Designing a minibinder against UPF0122 protein DEO95_12115

The target was UPF0122 protein DEO95_12115 from Eubacteriales, or possibly one domain of it.

Target sequence: MSKNFQVSELLDYYGALLTDKQRETVEFYYNDDLSLGEIAENTGISRQGVRDSIKRSEAVLFEAEEKLGLLQKSKELQERLDTIRKYIDVIDNLNIRRYRSNDINESIKIILAELEKLKEM

Starting minibinder sequence: MSLLLFAIRRALRELKAILDDPNLTRAERREFKRLKKRAIAIHLAYVLVARAARRGPTRATDRAFERLAEEIREVRREYREARRRFEARQ

Co-folded model of the target and the binder:
């Protein structure tokens, strides 16, 4: 069974859709990086039971993302913000080296502050 | 969800995320891995104590939860210090 590195992120959005037992098992596997055998030893269920629980939990998480797309929308927002930040940096460098306008500098400071607030959302 | 479980989960999620950062030095990676190993042990102990407490809380299970709360608080403090040093190097 190959690990899907998105599952930790999906838990941030959709972990409430899992039962407590399902979430515990998925967190052990994806966040704690325990093997199926280590999880079985510590939870008292069979290795096959652990595998089945993880597969069912993955199905729930991926179905929720397919229907709601919250993780994908967040990633798209971050990509847009990174692009905006890149071009603000270009403008900042041009102003520093060429125009040295205080009005431009103040506007850049405001834009960067707003970008930081959005990236923290 | 208890405040203790919330703290454990947050520490493990944060440690997983920082360990995926390609910019960590070997020394930084070793430090965060050590913290993660401690957090995993706390998480496993929490699950065992919680299972025992479902049969009825005792002074022993209450004291075990208190000890785990102290342990995770220390891991989180050390994590924040290590993260600050990493971020300052960026």
């Amino acid at each position: 069974m190959s690990k899907n590195f998105q599952v930790s992120e999906l838990l941030d959005y959709y972990g409430a859709l899992l039962t407590d037992k399902q979430r515990e098992t998925v967190e052990f596997y994806y966040n704690d990086d325990l093997s199926l055998g280590e999880i079985a030893e510590n939870t008292g269920i069979s290795r096959q039971g652990v595998r089945d629980s993880i597969k069912r939990s993955e199905a729930v998480l991926f179905e929720a993302e397919e229907k709601l797309g919250l993780l994908q929308k967040s990633k798209e927002l971050q990509e847009r913000l990174d692009t905006i930040r890149k071009y603000i940096d270009v403008i900042d460098n041009l102003n520093i080296r060429r125009y040295r306008s205080n009005d431009i500098n103040e506007s850049i400071k405001i834009i960067l502050a707003e970008l930081e607030k959005l990236k923290e959302m | 969800m208890s405040l203790l479980l919330f703290a454990i989960r947050r520490a493990l999620r944060e440690l997983k995320a920082i360990l995926d950062d390609p910019n960590l030095t070997r020394a930084e990676r070793r430090e965060f891995k050590r913290l993660k190993k401690r957090a995993i042990a706390i998480h496993l102990a929490y699950v065992l104590v919680a299972r025992a407490a479902r049969r009825g809380p005792t002074r022993a299970t209450d004291r075990a939860f208190e000890r785990l709360a102290e342990e995770i608080r220390e891991v989180r403090r050390e994590y924040r210090e290590a993260r600050r040093r990493f971020e300052a190097r960026q």

Every structure and every gain, loss or tie described here was computed rather than measured.

Variant 1. V47L, in helix 2 of the binder, ranked higher than the starting design. Val47 had rested against the target's Glu24 and Phe28, whereas the longer leucine met Glu27 and Phe28, and the binder shifted its pose. In helix 1, binder Phe6 gained contact with target Asp12, while binder Leu12 lost target Asp32. Binder Arg9 left the like-charged target Arg23, touched Leu11 and added a salt bridge to Asp12, keeping its bridge to Glu27 despite less packing there. The benefit may have come from this better charge pairing as much as from the leucine itself. This variant became the working design.

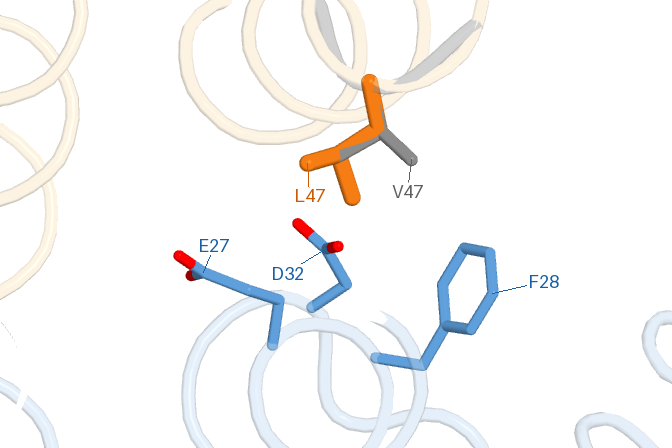
V47L near target Glu27, Phe28 and Asp32, with the old binder laid onto the new pose, the old side chain gray, the new one orange and target residues blue. Each close-up shows one of several predicted models, with close polar atoms joined by dashes; some don't hold up in repeat predictions, and the text doesn't count them.

Variant 2. With R9N, predicted binding was far weaker than for the working design. Binder Arg9 had lain against target Leu11 and formed salt bridges with both Asp12 and Glu27. The variant could not be placed reliably on the target, probably because asparagine has neither the charge nor the reach to link those two carboxylates. Arg9 was kept.

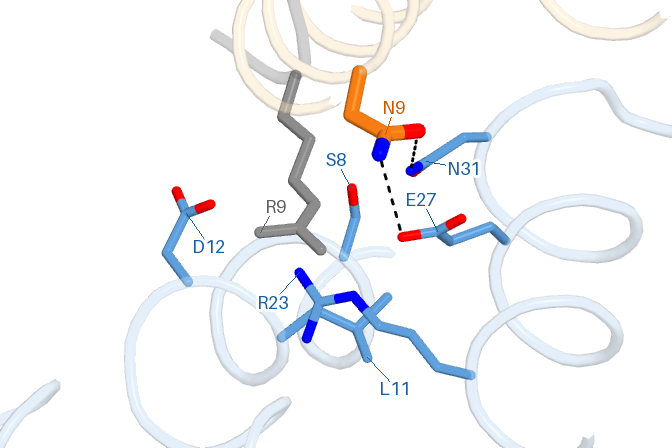
R9N is shown near target Leu11, Asp12 and Glu27.

Variant 3. F6Y+L12I was far inferior by the score and was discarded. In helix 1 of the binder, Phe6 had touched target Asp12 and Leu12 had touched target Asn31. No dependable binding geometry emerged for the variant. Tyrosine adds a hydroxyl and isoleucine moves a branch closer to the helix backbone, but the contacts did not reveal why such modest changes cost so much, or which was responsible.

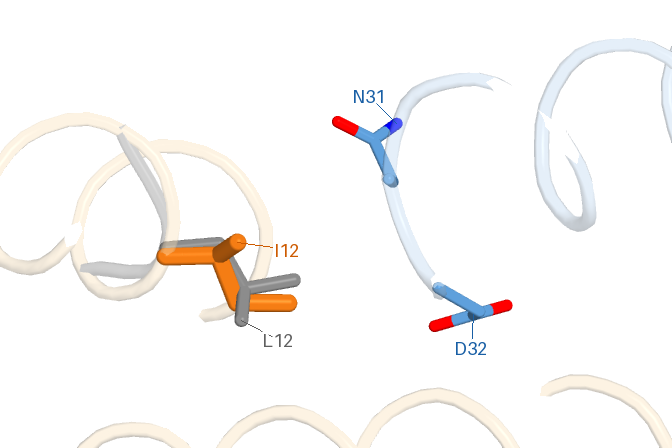
L12I appears beside target Asn31 and Asp32, with the variant laid onto the working design's pose.

Variant 4. K16R+K36P gave a much poorer predicted binder and was rejected. Binder Lys16, in helix 1, had hydrogen-bonded to the backbone of target Tyr30 and Asn31, and both it and Lys36, in helix 2, had formed salt bridges with target Asp33. The variant's position on the target was uncertain. Arginine keeps the charge in a bulkier group, while proline removes it and tends to disrupt helices. Proline was therefore a plausible cause, although neither mutation was isolated.

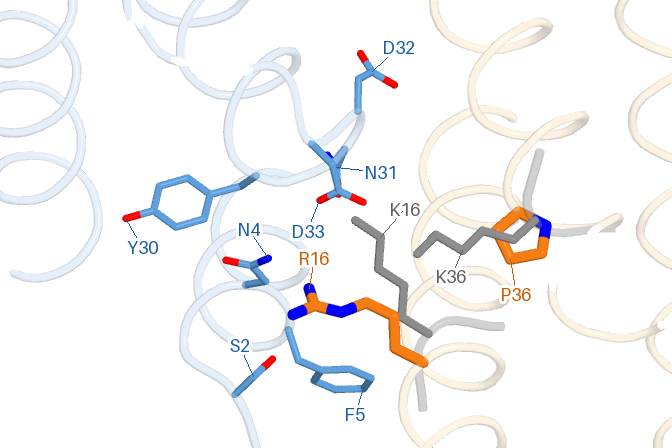
K16R+K36P is shown near target Tyr30, Asn31, Asp32 and Asp33, with the variant laid onto the working design's pose.

Variant 5. R13S was predicted to destabilize the complex greatly. From helix 1, binder Arg13 had lain along the target's Phe5, Ser8 and Glu9, hydrogen-bonded to both the side chain and backbone of Ser8, and formed a salt bridge with Asp12. Serine is too short to cover that surface and carries no charge, which probably explains why no convincing pose remained. Arg13 stayed.

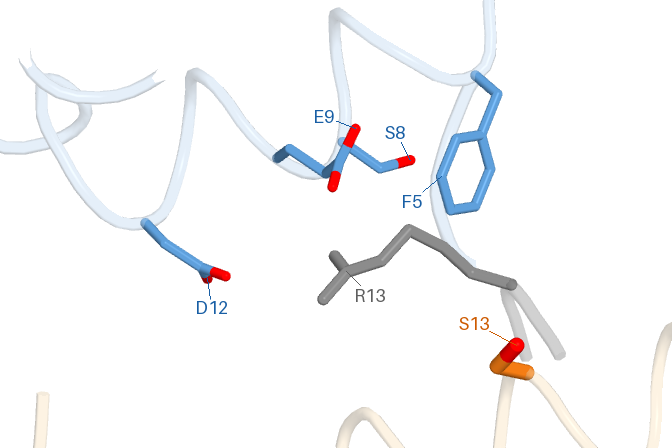
R13S is shown facing target Phe5, Ser8, Glu9 and Asp12.

Variant 6. R51V+R54H ranked far lower than the working design and was dropped. Both arginines lay in helix 2 of the binder, where Arg51 had formed a salt bridge with target Glu24, and Arg54 had bridged to both Glu24 and Asp20 while resting against the latter. The variant had no well-defined docking position. Valine is nonpolar and histidine is mostly uncharged at neutral pH, so together they probably left this acidic patch without partners.

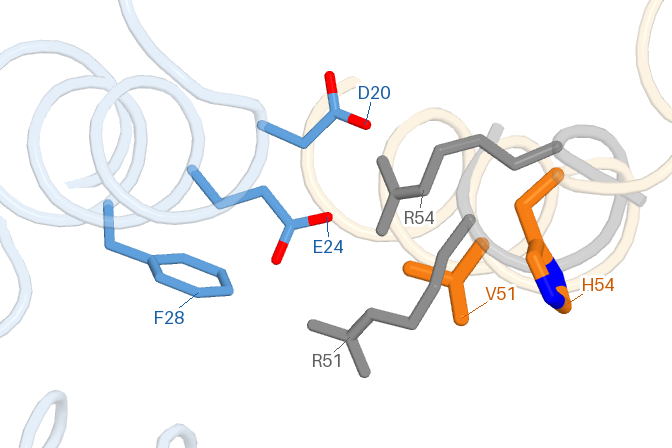
R51V+R54H appears near target Asp20, Glu24 and Phe28, with the variant laid onto the working design's pose.

Variant 7. Predicted binding was much weaker with F6I+L47F, and the pair was not kept. Binder Ile6 made no consistent target contact, whereas Phe6 had touched Asp12. Binder Phe47 retained the leucine's contacts with target Glu27 and Phe28 and added Glu24. Elsewhere, binder Arg13 lost target Phe5, and binder Lys16 lost its hydrogen bond to the backbone of target Asn31. The larger ring may have unsettled the fit of helix 1 from a distance, but this variant could not separate its effect from that of Ile6.

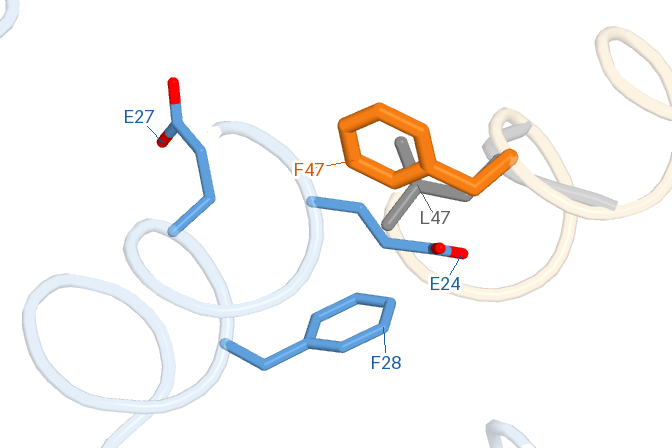
L47F is shown against target Glu24, Glu27 and Phe28, with the old binder laid onto the new pose.

Variant 8. R13Y+R51N proved far inferior by the score and was set aside. It removed a positive charge from each of two binder helices: Arg13 had paired with target Asp12 and hydrogen-bonded to Ser8, and Arg51 had paired with target Glu24. The prediction did not settle on a trustworthy complex. Tyrosine and asparagine can donate hydrogen bonds but cannot replace salt bridges, so either mutation could have been responsible.

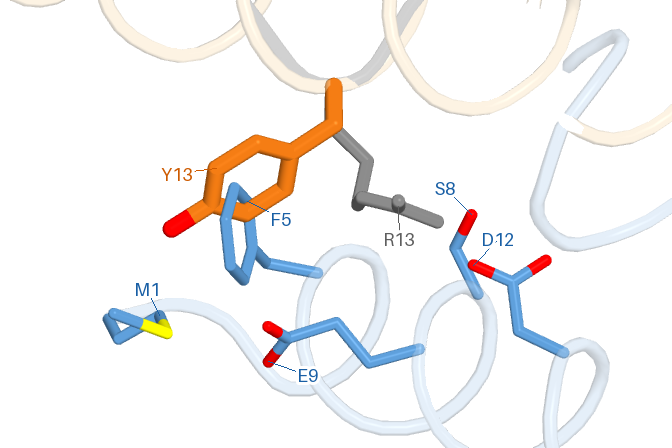
R13Y appears near target Phe5, Ser8, Glu9 and Asp12, with the variant laid onto the working design's pose.

Variant 9. R13Y alone also made a far poorer predicted binder, so Arg13 was retained. Again the binder could not be positioned with confidence, showing that this half of the preceding pair was sufficient for a large loss. A tyrosine ring might have covered target Phe5, but bulk evidently did not substitute for arginine's bonds to target Ser8 and Asp12. Together with the serine result, this suggested a need for both length and positive charge.

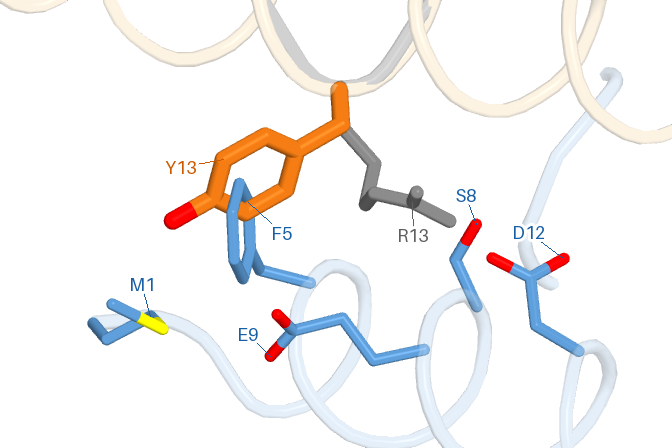
The single mutation R13Y is shown by target Phe5, Ser8, Glu9 and Asp12, laid onto the working design's pose.

Variant 10. K16L+I40F was predicted to destabilize the complex severely and was not adopted. Binder Lys16 had used its amino group to engage target Asp33 and the backbone of Tyr30 and Asn31, while binder Ile40, in helix 2, had rested on target Asp32. No reliable arrangement of the two proteins was found. Leucine cannot make the lysine's polar bonds, and phenylalanine might have crowded Asp32, but their separate costs remained unknown.

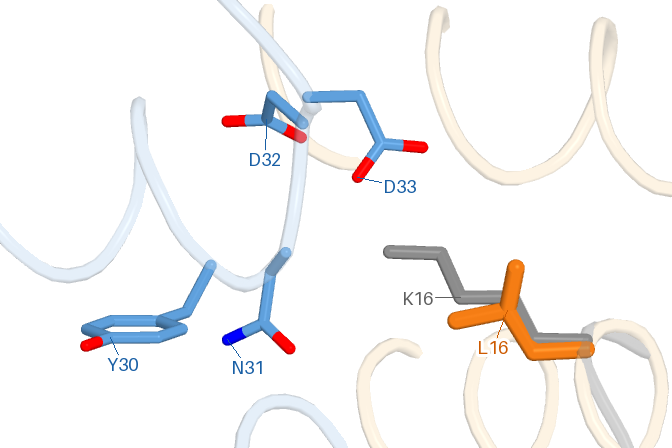
K16L is shown near target Tyr30, Asn31, Asp32 and Asp33, with the variant laid onto the working design's pose.

Variant 11. On its own, R51N ranked far lower, and the working design was unchanged. The only target interaction of binder Arg51 had been its salt bridge to Glu24, yet the short, neutral asparagine left the whole pose in doubt. Each half of variant 8 was thus damaging by itself. This result suggested that a residue can matter greatly through a single well-placed charge pair.

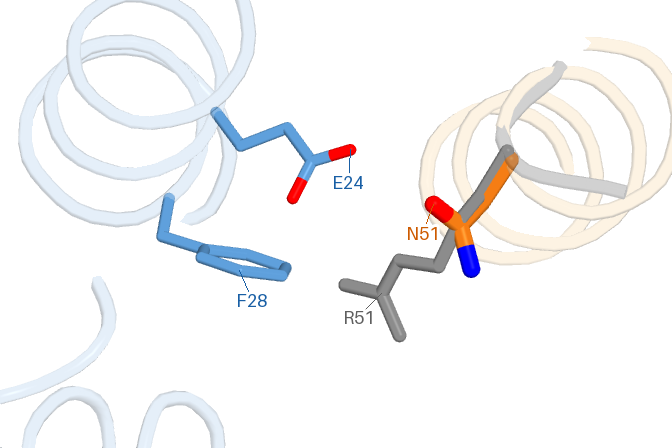
R51N appears near target Glu24 and Phe28, with the variant laid onto the working design's pose.

Variant 12. L47Q gave weaker predicted binding than the working design. Binder Gln47 preserved the contacts with target Glu27 and Phe28 and added a hydrogen bond to Asp32, while binder Arg54 came close to the like-charged target Arg23. That repulsion, or the cost of placing a polar amide against the Phe28 ring, may have outweighed the new bond. Leu47 was kept.

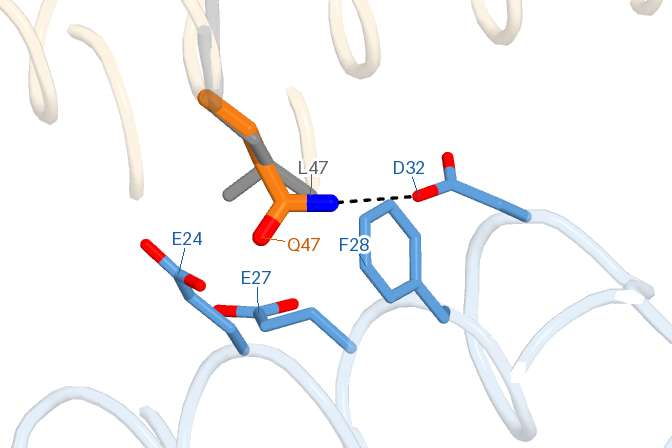
L47Q is shown among target Glu24, Glu27, Phe28 and Asp32.

Variant 13. F6L+R13E was a much poorer predicted binder and went no further. Binder Phe6 and Arg13 had both contacted target Asp12, the first by packing and the second through a salt bridge. The variant lacked a credible docked structure. Glutamate would bring a negative charge toward target Glu9 and Asp12, a likely liability given the earlier results at position 13, although the smaller Leu6 could also have contributed.

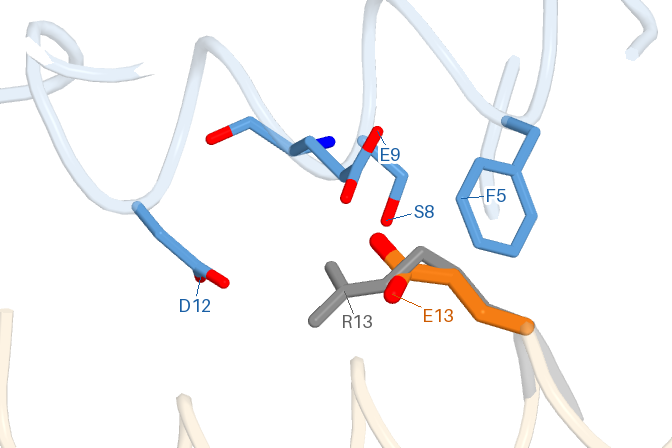
R13E is shown near target Phe5, Ser8, Glu9 and Asp12, with the variant laid onto the working design's pose.

Variant 14. R13E+R51K likewise ranked far lower and was rejected. Binder Arg13 and Arg51 had formed salt bridges with target Asp12 and Glu24, respectively, and the new variant could not be docked with any certainty. The charge reversal at position 13, shared with the previous variant, was the likelier cause. Lysine could in principle still pair with Glu24, so whether position 51 needed arginine specifically remained open.

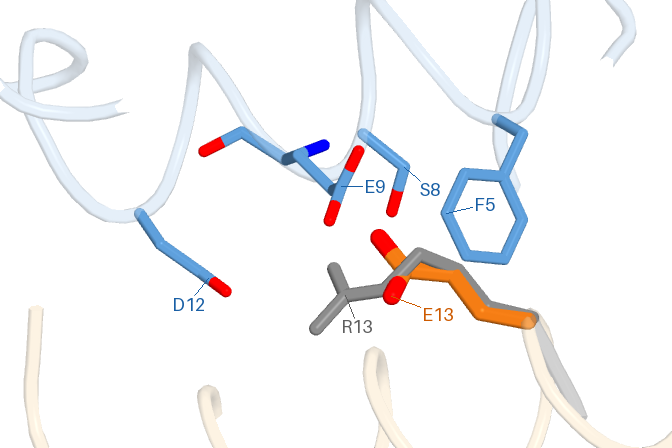
R13E from this pair appears beside target Phe5, Ser8, Glu9 and Asp12, laid onto the working design's pose.

Variant 15. L44Q was superior by the score. In helix 2, binder Leu44 had touched target Phe28 and Asp32, whereas Gln44 touched only Asp32. Binder Arg13 also lost its contact with target Phe5. Because contacts were only lost, they did not explain the gain, though a polar amide may be a more suitable neighbor for a carboxylate than leucine is. The variant, carrying V47L+L44Q, became the working design.

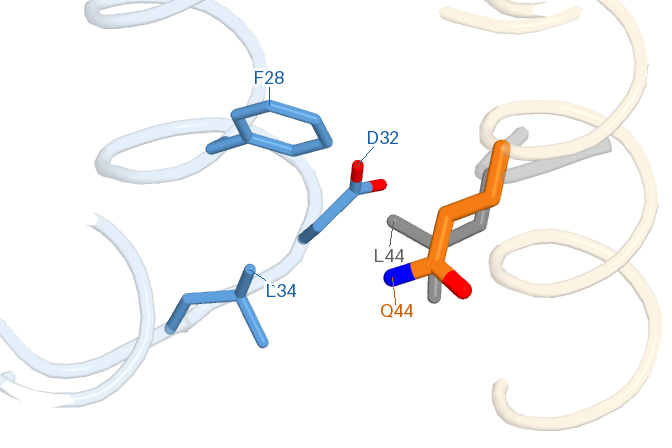
L44Q is shown near target Phe28, Asp32 and Leu34.

Variant 16. R9Y+K36M left predicted binding far weaker than in the new working design and was discarded. Binder Arg9 had bridged target Asp12 and Glu27, and had both touched Leu11 and hydrogen-bonded to its backbone. Binder Lys36 had paired with target Asp33. The replacements are sizeable but neutral, and no secure pose was obtained. Losing the salt bridges was a reasonable explanation, though the two sites' shares could not be separated.

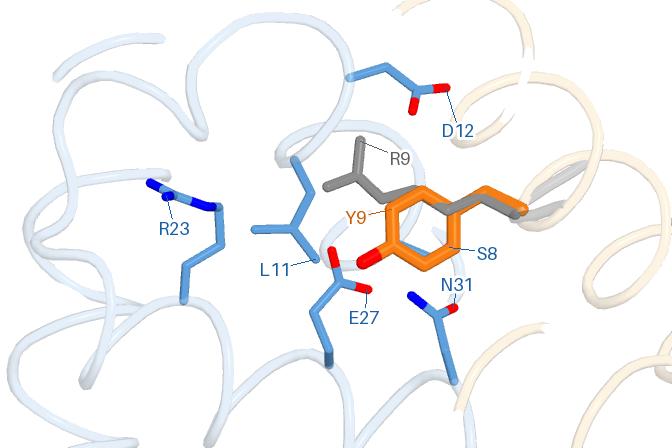
R9Y appears near target Leu11, Asp12 and Glu27, with the variant laid onto the working design's pose.

Variant 17. R9S was predicted to destabilize the complex sharply, and Arg9 remained in the binder. A small hydroxyl could not be expected to span target Leu11, Asp12 and Glu27 as arginine had, and the binder's placement became unreliable. Asparagine, tyrosine and serine differ widely in size, but all lack the positive charge that this site appeared to favor.

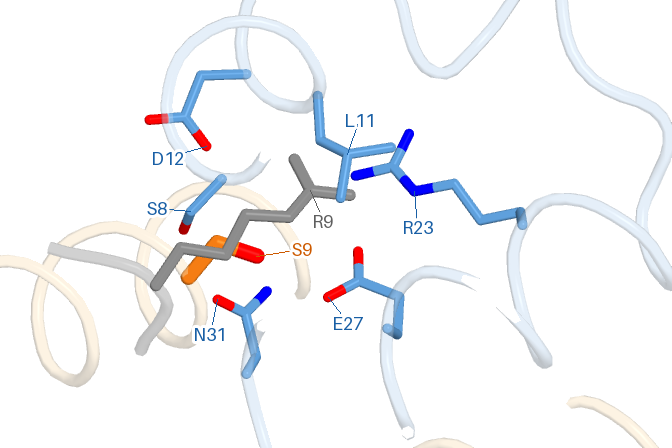
R9S is shown facing target Leu11, Asp12 and Glu27.

Variant 18. S2E+F6I ranked higher than the working design and replaced it. Position 2, in the binder's N-terminal loop, had no persistent target contact as either serine or glutamate. Binder Ile6 touched target Asp12 as Phe6 had, and binder Arg13 regained target Phe5. Glutamate near the start of a helix can stabilize it, and isoleucine may have let helix 1 sit more closely, but neither mutation could be credited alone. The tolerance of Ile6 here pointed toward L47F as the problem in variant 7, although the backgrounds differed.

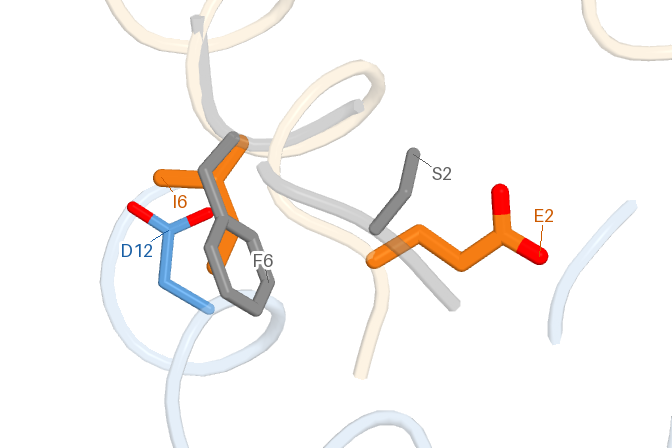
S2E+F6I is shown with target Asp12.

Variant 19. A17M left predicted binding about the same. Binder Ala17, in helix 1, had made no lasting contact with the target, while the longer methionine reached the target's Met1 and Phe5. This added nonpolar contact brought no evident benefit, perhaps because ordering a flexible side chain at the edge of the interface offset the gain. The mutation was not carried forward.

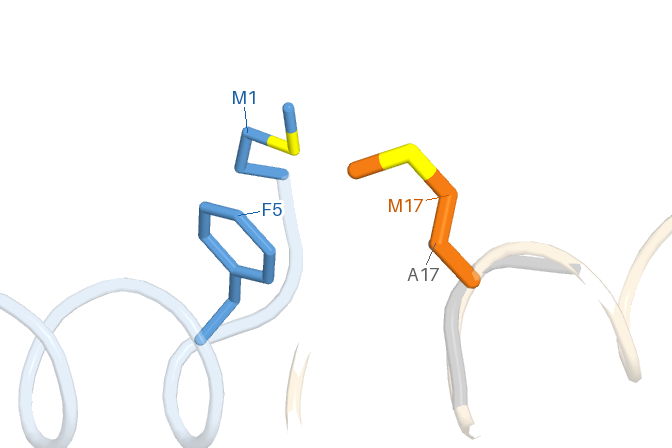
A17M is shown beside target Met1 and Phe5.

The best design overall was variant 18, which carried S2E+F6I+L44Q+V47L. It ranked far higher than the starting design, and its interface was predicted with confidence.

Final sequence: MELLLIAIRRALRELKAILDDPNLTRAERREFKRLKKRAIAIHQAYLLVARAARRGPTRATDRAFERLAEEIREVRREYREARRRFEARQ

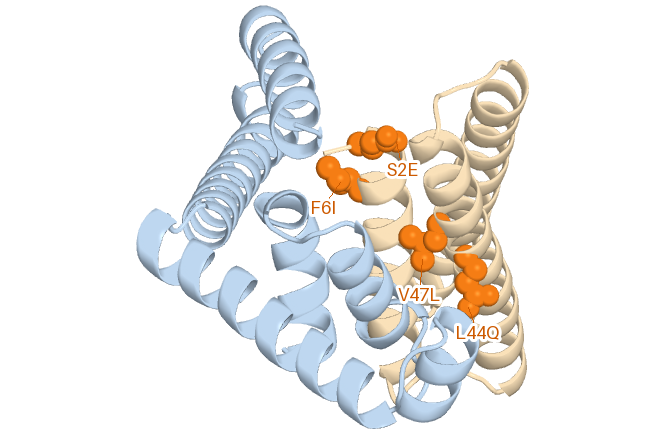
The whole final complex is shown with the target pale blue, the binder pale orange and the side chains that differ from the start as orange spheres.

Against this largely acidic site, the predictions favor long, positively charged side chains on both contacting helices. The clearest cases were binder Arg9, between target Asp12 and Glu27; Arg13, at target Ser8 and Asp12; and Arg51, at target Glu24. Single neutral replacements at each caused large predicted losses. Binder Lys16 and Lys36 paired with target Asp33, and binder Arg54 with target Asp20. These also appear worth keeping, although they were changed only in pairs of mutations.

Among the uncharged positions, the predictions favor a medium-sized nonpolar leucine at binder position 47, against target Glu27 and Phe28, and a polar glutamine at 44, beside target Asp32. Ile6 was favored in combination with Glu2. The final interface also included binder Met1 against target Asp12 and Tyr13, Leu12 against Asn31, Ile40 against Asp32, and His43 hydrogen-bonded to Glu27 and Asp32, though none of these was tested alone.

The predictions argue against neutralizing or reversing the key positive charges and, more tentatively, against proline at binder position 36, phenylalanine at 47 and positive groups near target Arg23. They also give no reason to add contacts for their own sake, since neither the extra hydrogen bond of binder Gln47 nor the extra packing of binder Met17 improved predicted binding.